# Fitting a nanobody to a C2H2-type domain protein

The target is a C2H2-type domain-containing protein from Nitrospirota, possibly just one domain of it: MTQIIRSGAFLQQCWSVHPLCVQIKRMAGDRTLVLICTSCKSAHHLALGMVTPQESAAQAPTGSAAGGAADRGAALLTDCVARHQAALTLRDMDVFQDLVRFRCAECRRHYEVTVSSFETHQR

The starting binder is a nanobody (VHH): EVQLVESGGGLVQAGESLRLSCAASGSTSSILITGWYRQPPGKQREGVAAITNVGIIFYAESVKGRFAISKANAKNTVYLQMNSLRPEDTAVYYCKVNTDEYAYWGQGTQVTVSS

Here is the predicted structure of the unmutated complex.
Amino acid sequence: MTQIIRSGAFLQQCWSVHPLCVQIKRMAGDRTLVLICTSCKSAHHLALGMVTPQESAAQAPTGSAAGGAADRGAALLTDCVARHQAALTLRDMDVFQDLVRFRCAECRRHYEVTVSSFETHQR
Amino acid sequence: EVQLVESGGGLVQAGESLRLSCAASGSTSSILITGWYRQPPGKQREGVAAITNVGIIFYAESVKGRFAISKANAKNTVYLQMNSLRPEDTAVYYCKVNTDEYAYWGQGTQVTVSS
């Protein structure tokens, strides 16, 4: 029976212990990013909040206002997941702000993503 | 069903040290991560340091090198050693635990750093 865990702590621990085993799998439904860990055999579903591309116009540090940029950022990330999945890697997590940061080696773009909810499916 | 009691706060001068304690009781075996958060006067609560049940440690950039989190498993207690304190470290400090289903917060302890 698959256990469902709704705390982000499990992804944080998983990525801290086996960072190379955490892979972006797909975008599911409307604005849910799925990551897998091949070591823990877990699937992490991240409901996306604000998506801020780091290589667009100069950006203030974390906490900047999102406005219309958030919609464009989510669309860019969705396109990267669809077209450059293998080039997209998890680079960093901010355990305190529920932020995750990805880099796409094809686009040479970084994404800072707030996660509005976590759902981990553990086998 | 986890209860948290913070202690160790107080008034100190800049450059001094304090050690905060967070004692957990109840269903402590379900805890995945324990963290310290702080709320400076008139500001939003922010993360400070966290430690997982397997000993992985995280720090906010503003405290890295000055603060050290540690855990005494036999006592179900997590400590925050705060060195080289600055006036901007003044805040109510809260302990938080995350289990697989819930987050639990302590009541907070005041730390005041005078210049």
């Amino acid at each position: 029976m698959t256990q469902i865990i709704r705390s982000g702590a499990f992804l944080q621990q998983c990525w801290s212990v086996h960072p190379l085993c955490v892979q972006i799998k797909r975008m599911a439904g409307d604005r849910t990013l799925v990551l897998i860990c091949t070591s823990c055999k877990s699937a992490h579903h991240l409901a996306l909040g604000m998506v801020t591309p780091q290589e667009s116009a100069a950006q203030a540090p974390t906490g900047s206002a999102a406005g219309g940029a958030a919609d464009r950022g989510a669309a860019l990330l969705t396109d990267c997941v669809a077209r450059h999945q293998a080039a997209l890697t998890l680079r960093d997590m901010d355990v305190f702000q529920d932020l995750v940061r990805f880099r796409c080696a094809e686009c040479r773009r970084h994404y800072e993503v707030t996660v509005s909810s976590f759902e981990t499916h553990q086998r | 069903e986890v209860q948290l009691v913070e202690s160790g706060g107080g008034l100190v001068q800049a450059g001094e040290s304090l050690r905060l304690s967070c004692a957990a009781s109840g269903s402590t075996s379900s805890i995945l991560i324990t963290g310290w958060y702080r709320q400076p006067p008139g500001k939003q609560r922010e993360g400070v340091a966290a430690i997982t049940n397997v000993g992985i440690i995280f720090y906010a950039e503003s405290v890295k090198g000055r603060f050290a989190i540690s855990k005494a498993n036999a006592k179900n207690t997590v400590y925050l050693q705060m060195n080289s304190l600055r006036p901007e470290d003044t805040a109510v400090y809260y302990c938080k635990v995350n289990t697989d289903e819930y987050a639990y917060w302590g009541q907070g302890t005041q730390v005041t750093v005078s210049s």

The site of interest on the target combines a strand (Q3, I4, I5), a loop (R6, S7) and helical residues (A9, Q12, Q13, S16, V17) with V95, F96 and D98 from much later in the sequence. Residues are numbered straight along each chain, without an antibody numbering scheme.

Every structure and binding outcome here comes from a prediction, and none has been measured. Each mutant is compared with the working design, meaning the best one so far. At first that is the starting nanobody, which the model cannot place on the target with confidence, so its residues have no dependable contacts.

## The CDR2 and CDR3 loops

T52G/T99P replaces one threonine in the binder's CDR2 and another in CDR3. What outcome for binding would you anticipate? A predicted decline. The mutant has no settled position on the target either, so contacts cannot explain it. Glycine loosens a backbone and proline restricts it, and either could disturb a loop.

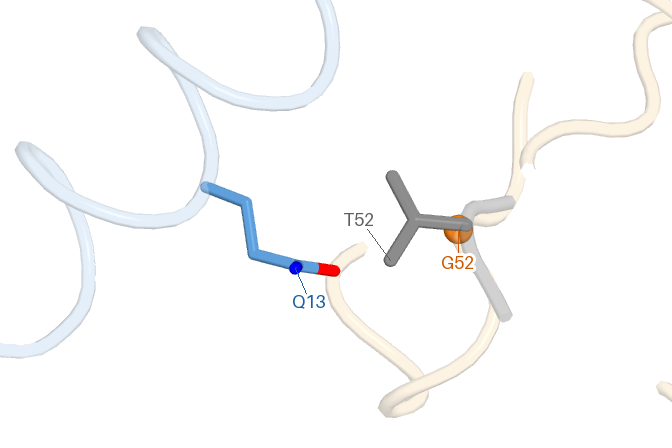
T52G near target Q13, with the old binder laid onto the new pose; in close-ups the old side chain is gray, the new one orange and the target's residues blue. The close-ups each come from a single predicted structure, whose polar contacts are dashed; the description keeps to bonds found in a majority of the models.

Assume I56V/N98D is introduced, trimming a CDR2 side chain and adding a negative charge to CDR3. Is binding predicted to drop? No, it is predicted to stay about level. Both replacements resemble the originals in shape, the docking remains uncertain, and the working design is unchanged.

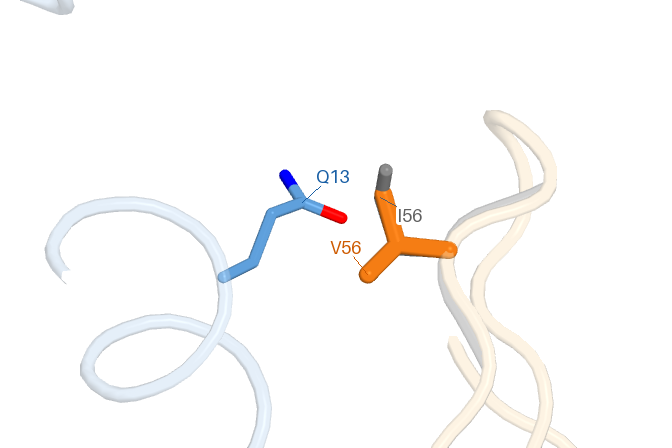
I56V near target Q13, with the old binder laid onto the new pose.

A103P puts a rigid ring near the end of the binder's CDR3. Does this mutant hold the target more tightly? Seemingly not, as its modelled grip stays similar. There is still no clear binding arrangement, and the edit is left behind.

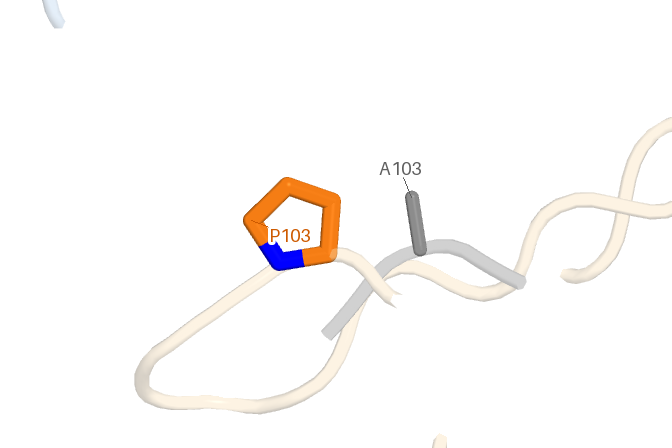
A103P, with no target residue close enough to be drawn.

N98L swaps a polar amide in CDR3 for a hydrophobic side chain of similar size. Would it bind more weakly than the working design, or more strongly? More weakly, the model suggests. This single edit shows that leucine is disfavored at binder position 98 in this background, although no reliable contacts reveal why.

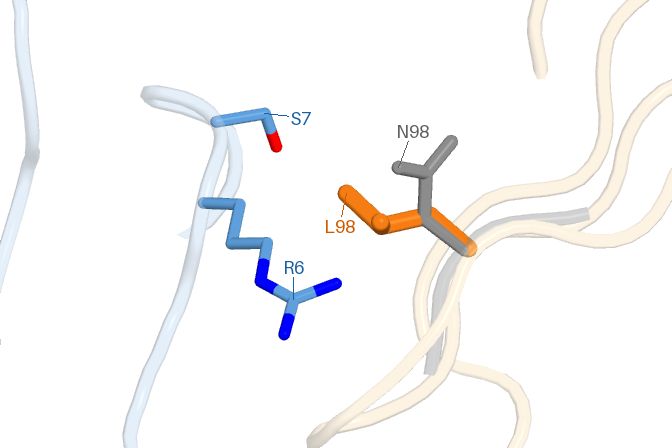
N98L near target R6 and S7, with the old binder laid onto the new pose.

## CDR1 and its neighboring loops

L32R/I33T makes two adjacent hydrophobic residues in the binder's CDR1 charged and polar, respectively. Would that compromise its hold on the target? Yes, the hold is predicted to weaken. Losing hydrophobic surface may be the cost, but the placement is too uncertain to confirm that.

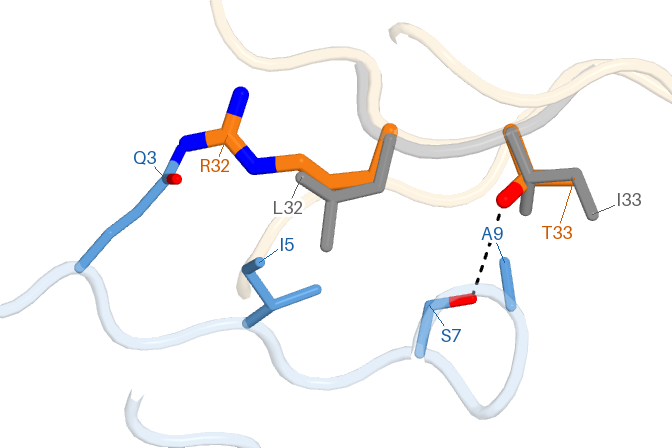
L32R/I33T near target Q3, I5, S7 and A9, with the old binder laid onto the new pose.

If you tried L32I, which only moves the branch point of that CDR1 leucine, what would you expect? Essentially no change in predicted binding. Size and hydrophobicity are preserved, the nanobody still finds no definite seat, and L32 stays.

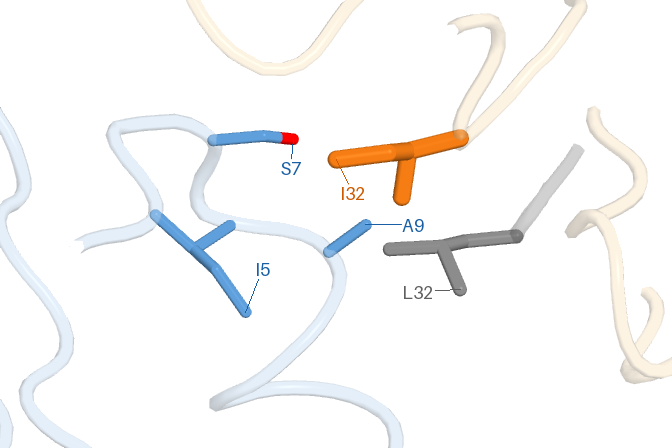
L32I near target I5, S7 and A9.

Suppose CDR2 receives T52P/F58A, gaining a proline and losing an aromatic ring. Is binding predicted to fall? Yes, it is. A constrained backbone and a much smaller side chain are both plausible causes, and this unresolved complex cannot separate them.

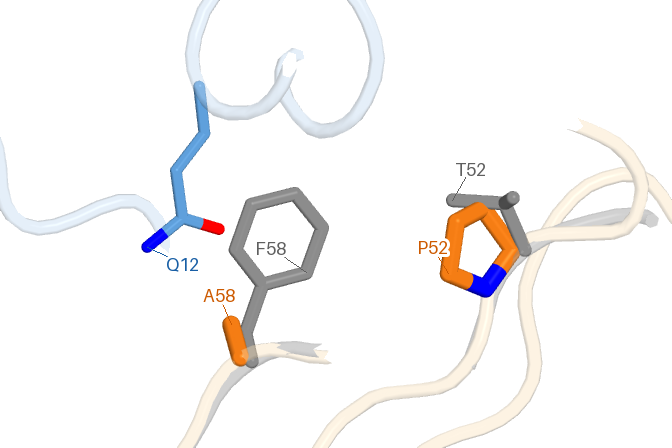
T52P/F58A near target Q12, with the old binder laid onto the new pose.

L32V/F58Y is gentler, shortening the CDR1 leucine and adding a hydroxyl to the CDR2 ring. Does the mutant grip more tightly? Apparently not, since its computed grip loosens. No trustworthy interface emerges to show which edit is responsible.

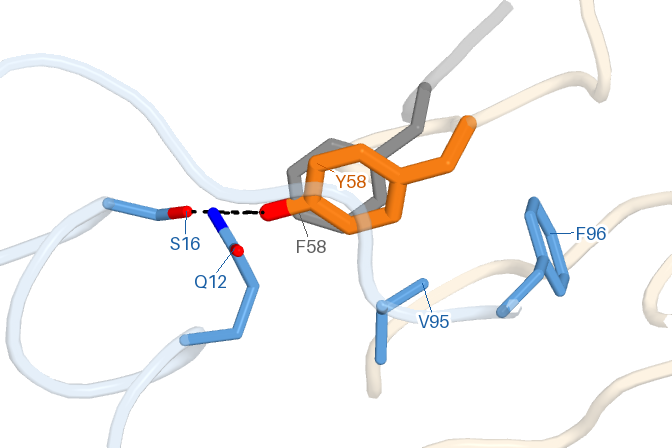
F58Y near target Q12, S16, V95 and F96.

L32S/D100E puts a small polar residue in CDR1 and lengthens an acidic one in CDR3. Would binding be weaker or stronger? Weaker, by prediction, again with no firm pose. Arginine, valine and serine at binder position 32 have now all appeared in poorer mutants, while isoleucine is neutral. That hints at a preference for a sizeable hydrophobic residue, though each poorer mutant carries a second edit.

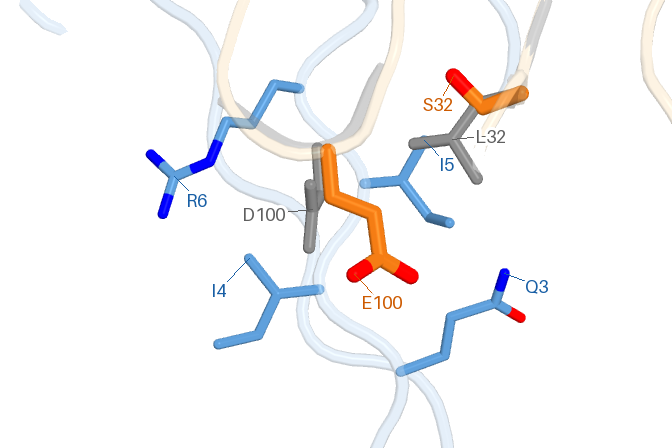
L32S/D100E near target Q3, I4, I5 and R6, with the old binder laid onto the new pose.

I56L/F58E reshapes one hydrophobic CDR2 residue and turns another into an acid. Is that likely to undermine the binder's hold? Yes, a weaker hold is predicted. Trading a ring for a charge is the more drastic change, but there are no firm contacts to pin the result on it.

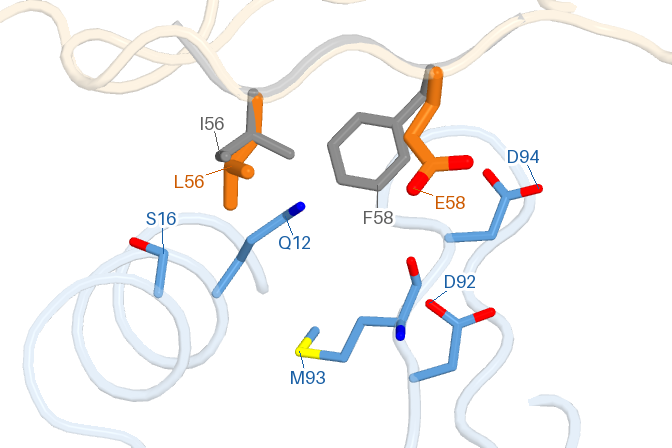
I56L/F58E near target Q12, S16, D92, M93 and D94, with the old binder laid onto the new pose.

I33L/N98K/D100M rearranges a CDR1 side chain while giving CDR3 a positive charge and replacing one of its acids with methionine. What would you anticipate for binding? A predicted improvement, and this mutant becomes the working design.

The nanobody now has a defined pose. Its L33 rests against target A9. Its K98 forms a salt bridge with target D98 and a hydrogen bond to the backbone of target V95. Its M100 lies against target Q3, while its backbone hydrogen bonds to that of target R6. Lysine seems to supply a reach and charge that asparagine, aspartate and leucine lack, and methionine offers a flexible surface for packing. Because the edits arrive together, the credit belongs to the set.

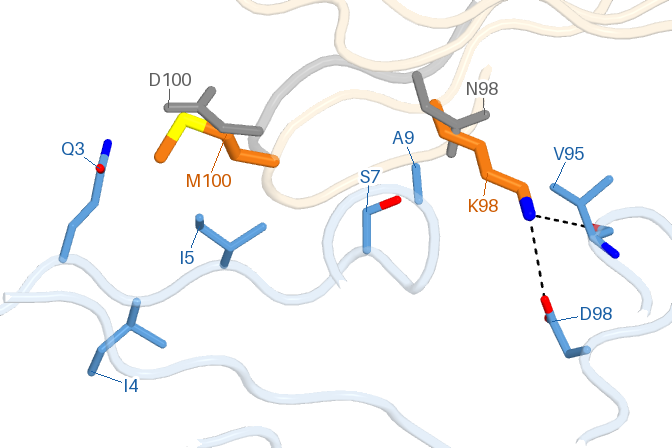
N98K/D100M with target Q3, I4, I5, S7, A9, V95 and D98.

## The surface facing target V95 and F96

Binder A50, in CDR2, sits against target F96. Assume A50F is introduced, offering that ring an aromatic partner. Is binding predicted to drop? Yes, and sharply, with the defined pose lost altogether. Alanine's methyl group already reaches the target's ring, so there is probably no room for anything as large as phenylalanine.

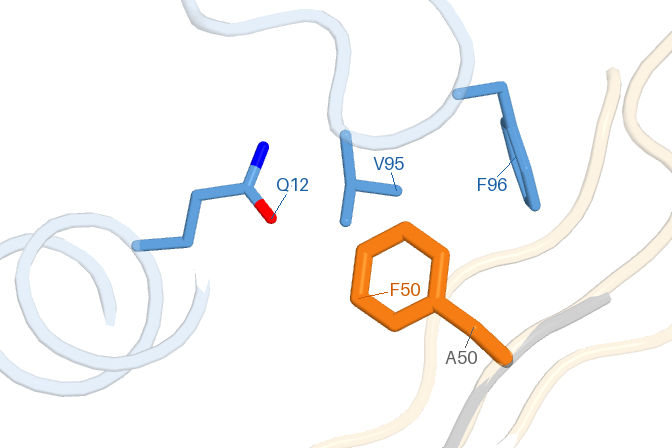
A50F laid onto the earlier design's pose, with target Q12, V95 and F96.

Y59V/T99N changes two peripheral binder residues: Y59 only grazes target F96, and T99 just brushes target S7. Does the mutant hold on more tightly? It seems not, with predicted binding about the same, so neither edit is kept.

V59 has no lasting contact with the target, while N99 uses its backbone to hydrogen bond to target S7. Elsewhere, binder L32 meets target A9, and M100 gains a backbone hydrogen bond with target S7. However, binder I56 leaves target V17, and K98 loses its bond to the target's V95 backbone. The gains and losses may simply cancel.

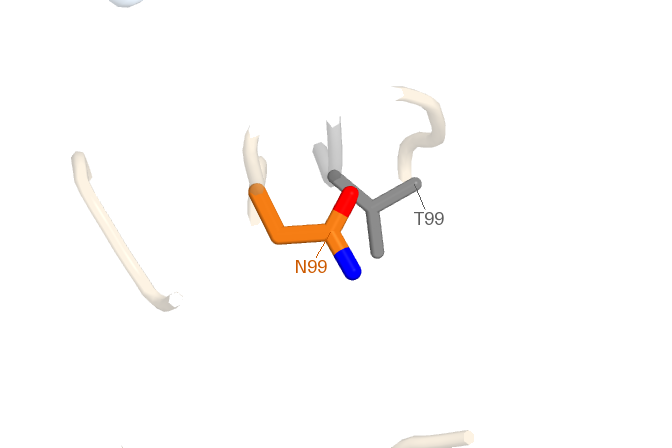
T99N, with no target residue close enough to be drawn.

A50W/F58Y enlarges binder A50, which touches target F96, and adds a hydroxyl to binder F58, which leans on target V95. Would this mutant bind more weakly or more strongly? Far more weakly, according to the prediction, and the model can no longer place it. Crowding at position 50 would fit the result with phenylalanine. Tyrosine may contribute too, since F58Y also appears in an earlier mutant that declines.

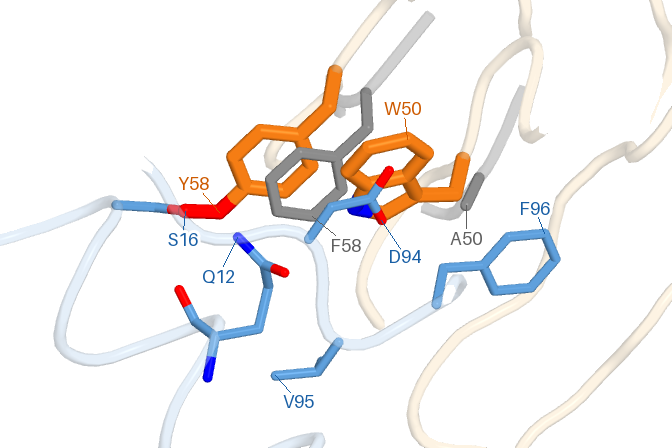
A50W/F58Y with target Q12, S16, D94, V95 and F96.

T52S/F58W removes a methyl group from binder T52, which hydrogen bonds to target Q13, and enlarges the ring that rests on target V95. Would it compromise the hold? That looks unlikely, as the hold is predicted to tighten. Both edits enter the working design.

S52 keeps the bond to target Q13. W58 covers both V95 and F96 of the target and hydrogen bonds to its S16. Further contacts appear between binder L32 and target A9, binder K98 and target Q12, and the binder's T99 backbone and target S7. Tryptophan plausibly suits this spot because it combines a broad hydrophobic face with a hydrogen bond donor, placed differently from tyrosine's. Its effect cannot be separated from the serine's, however.

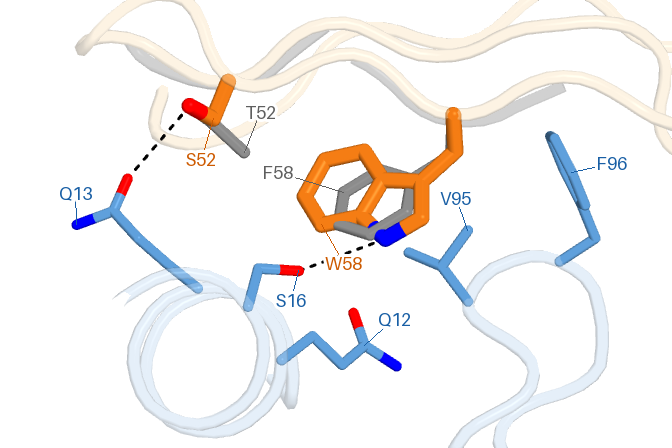
T52S/F58W with target Q12, Q13, S16, V95 and F96.

## Along the target's helix and into CDR3

V54T/K98R/T99H alters three binder residues in contact with the target. V54 packs against target Q13, and T99 bonds through its backbone to target S7. K98 touches target A9, hydrogen bonds to Q12 and the V95 backbone, and pairs with D98. What outcome would you expect? A large predicted decline, with no convincing pose left.

Arginine keeps the positive charge, but its wide, flat tip may not fit among the partners that surround lysine's compact one. The more polar T54 or the bulkier H99 could also be responsible.

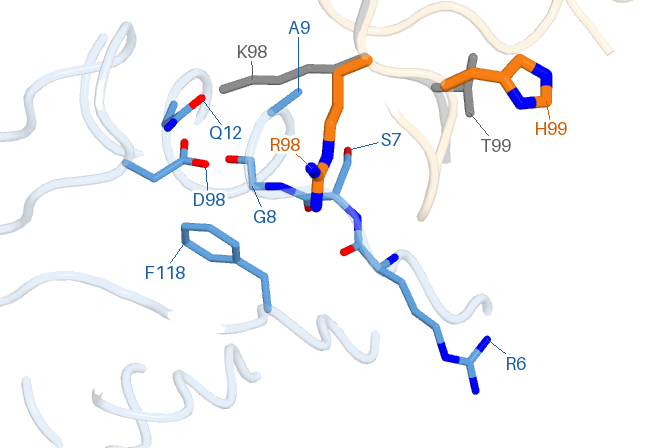
K98R/T99H laid onto the earlier design's pose, with target R6, S7, G8, A9, Q12, D98 and F118.

In the binder's CDR2, N53 only skims target Q13, and I56 lies against target V17. With N53L/I56V introduced, is binding predicted to drop? No, it is predicted to rise, and both edits are carried forward.

The new side chains do little directly: L53 still only skims target Q13, and V56 makes glancing contact with target S16 and V17. Their neighbors do more, as binder V54 gains a backbone hydrogen bond to target Q13 and W58 now presses against that same residue. The pair may let CDR2 settle more closely onto the helix.

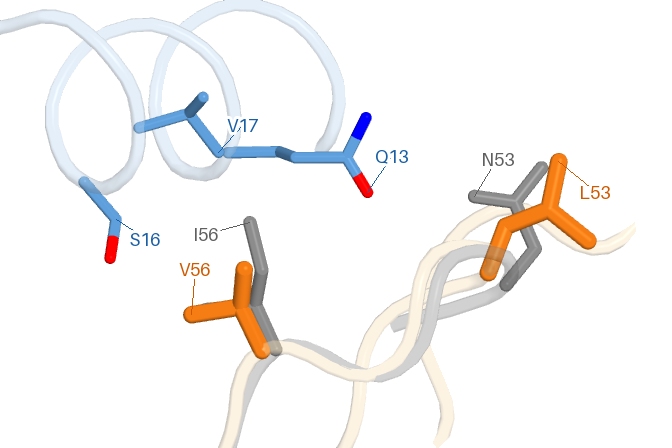
N53L/I56V with target Q13, S16 and V17.

Binder A103 has no persistent contact with the target. Does A103P, made in this working design, give a tighter hold? Seemingly yes, with predicted binding improving, and the edit is kept. P103 makes no lasting contact either, so the interface does not explain the gain. Proline may steady CDR3 in a useful shape, which might matter only once the loop has partners to engage. That would fit its neutral result in the starting nanobody.

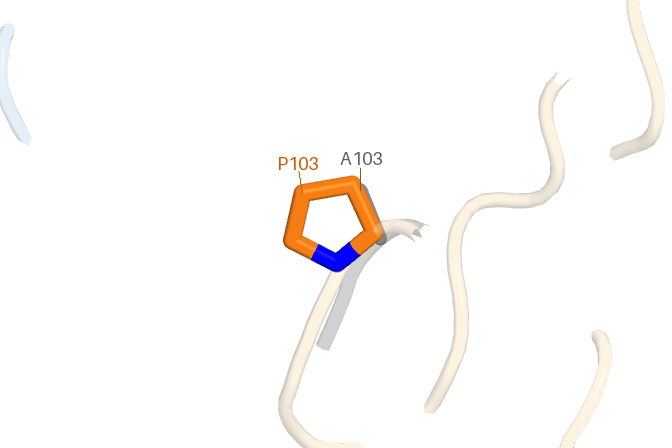
A103P, with no target residue near enough to be drawn.

## The whole interface

The best design overall carries I33L/T52S/N53L/I56V/F58W/N98K/D100M/A103P. It is predicted to bind far better than the start, and its interface is modelled with confidence.

Its sequence is: EVQLVESGGGLVQAGESLRLSCAASGSTSSILLTGWYRQPPGKQREGVAAISLVGVIWYAESVKGRFAISKANAKNTVYLQMNSLRPEDTAVYYCKVKTMEYPYWGQGTQVTVSS

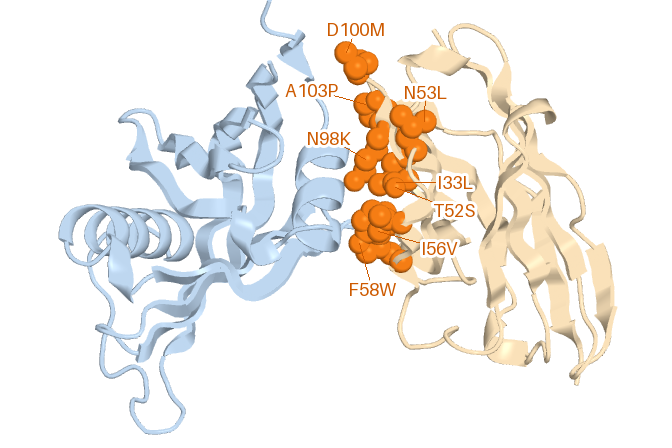
The final complex, with the target pale blue, the binder pale orange and the side chains that differ from the start shown as orange spheres.

The predictions favor a hydrophobic cover for target V95 and F96. It comes from a broad aromatic at binder position 58, a small alanine at 50, and framework Y37, which both packs against F96 and hydrogen bonds to its backbone. Along the target's helix, binder leucines at 32 and 33 meet A9, with L33 also reaching V95. A small hydroxyl side chain at binder 52 bonds to target Q13, while V54 and W58 pack around it.

In CDR3, the favored arrangement has lysine at 98 linking target D98, Q12 and the V95 backbone, and methionine at 100 lying along target Q3 and I5. The backbones of binder T99 and M100 bond to target S7 and R6, respectively, and binder E101 forms a salt bridge with R6. Proline at 103 appears to help indirectly once this interface is in place.

The clearest thing to avoid is a bulky aromatic at binder position 50. Leucine at 98 is also disfavored, at least in the starting nanobody. On weaker evidence from combined edits, the predictions discourage arginine at 98, polar residues in place of the hydrophobic CDR1 pair, glycine or proline at 52, and alanine, glutamate or tyrosine at 58.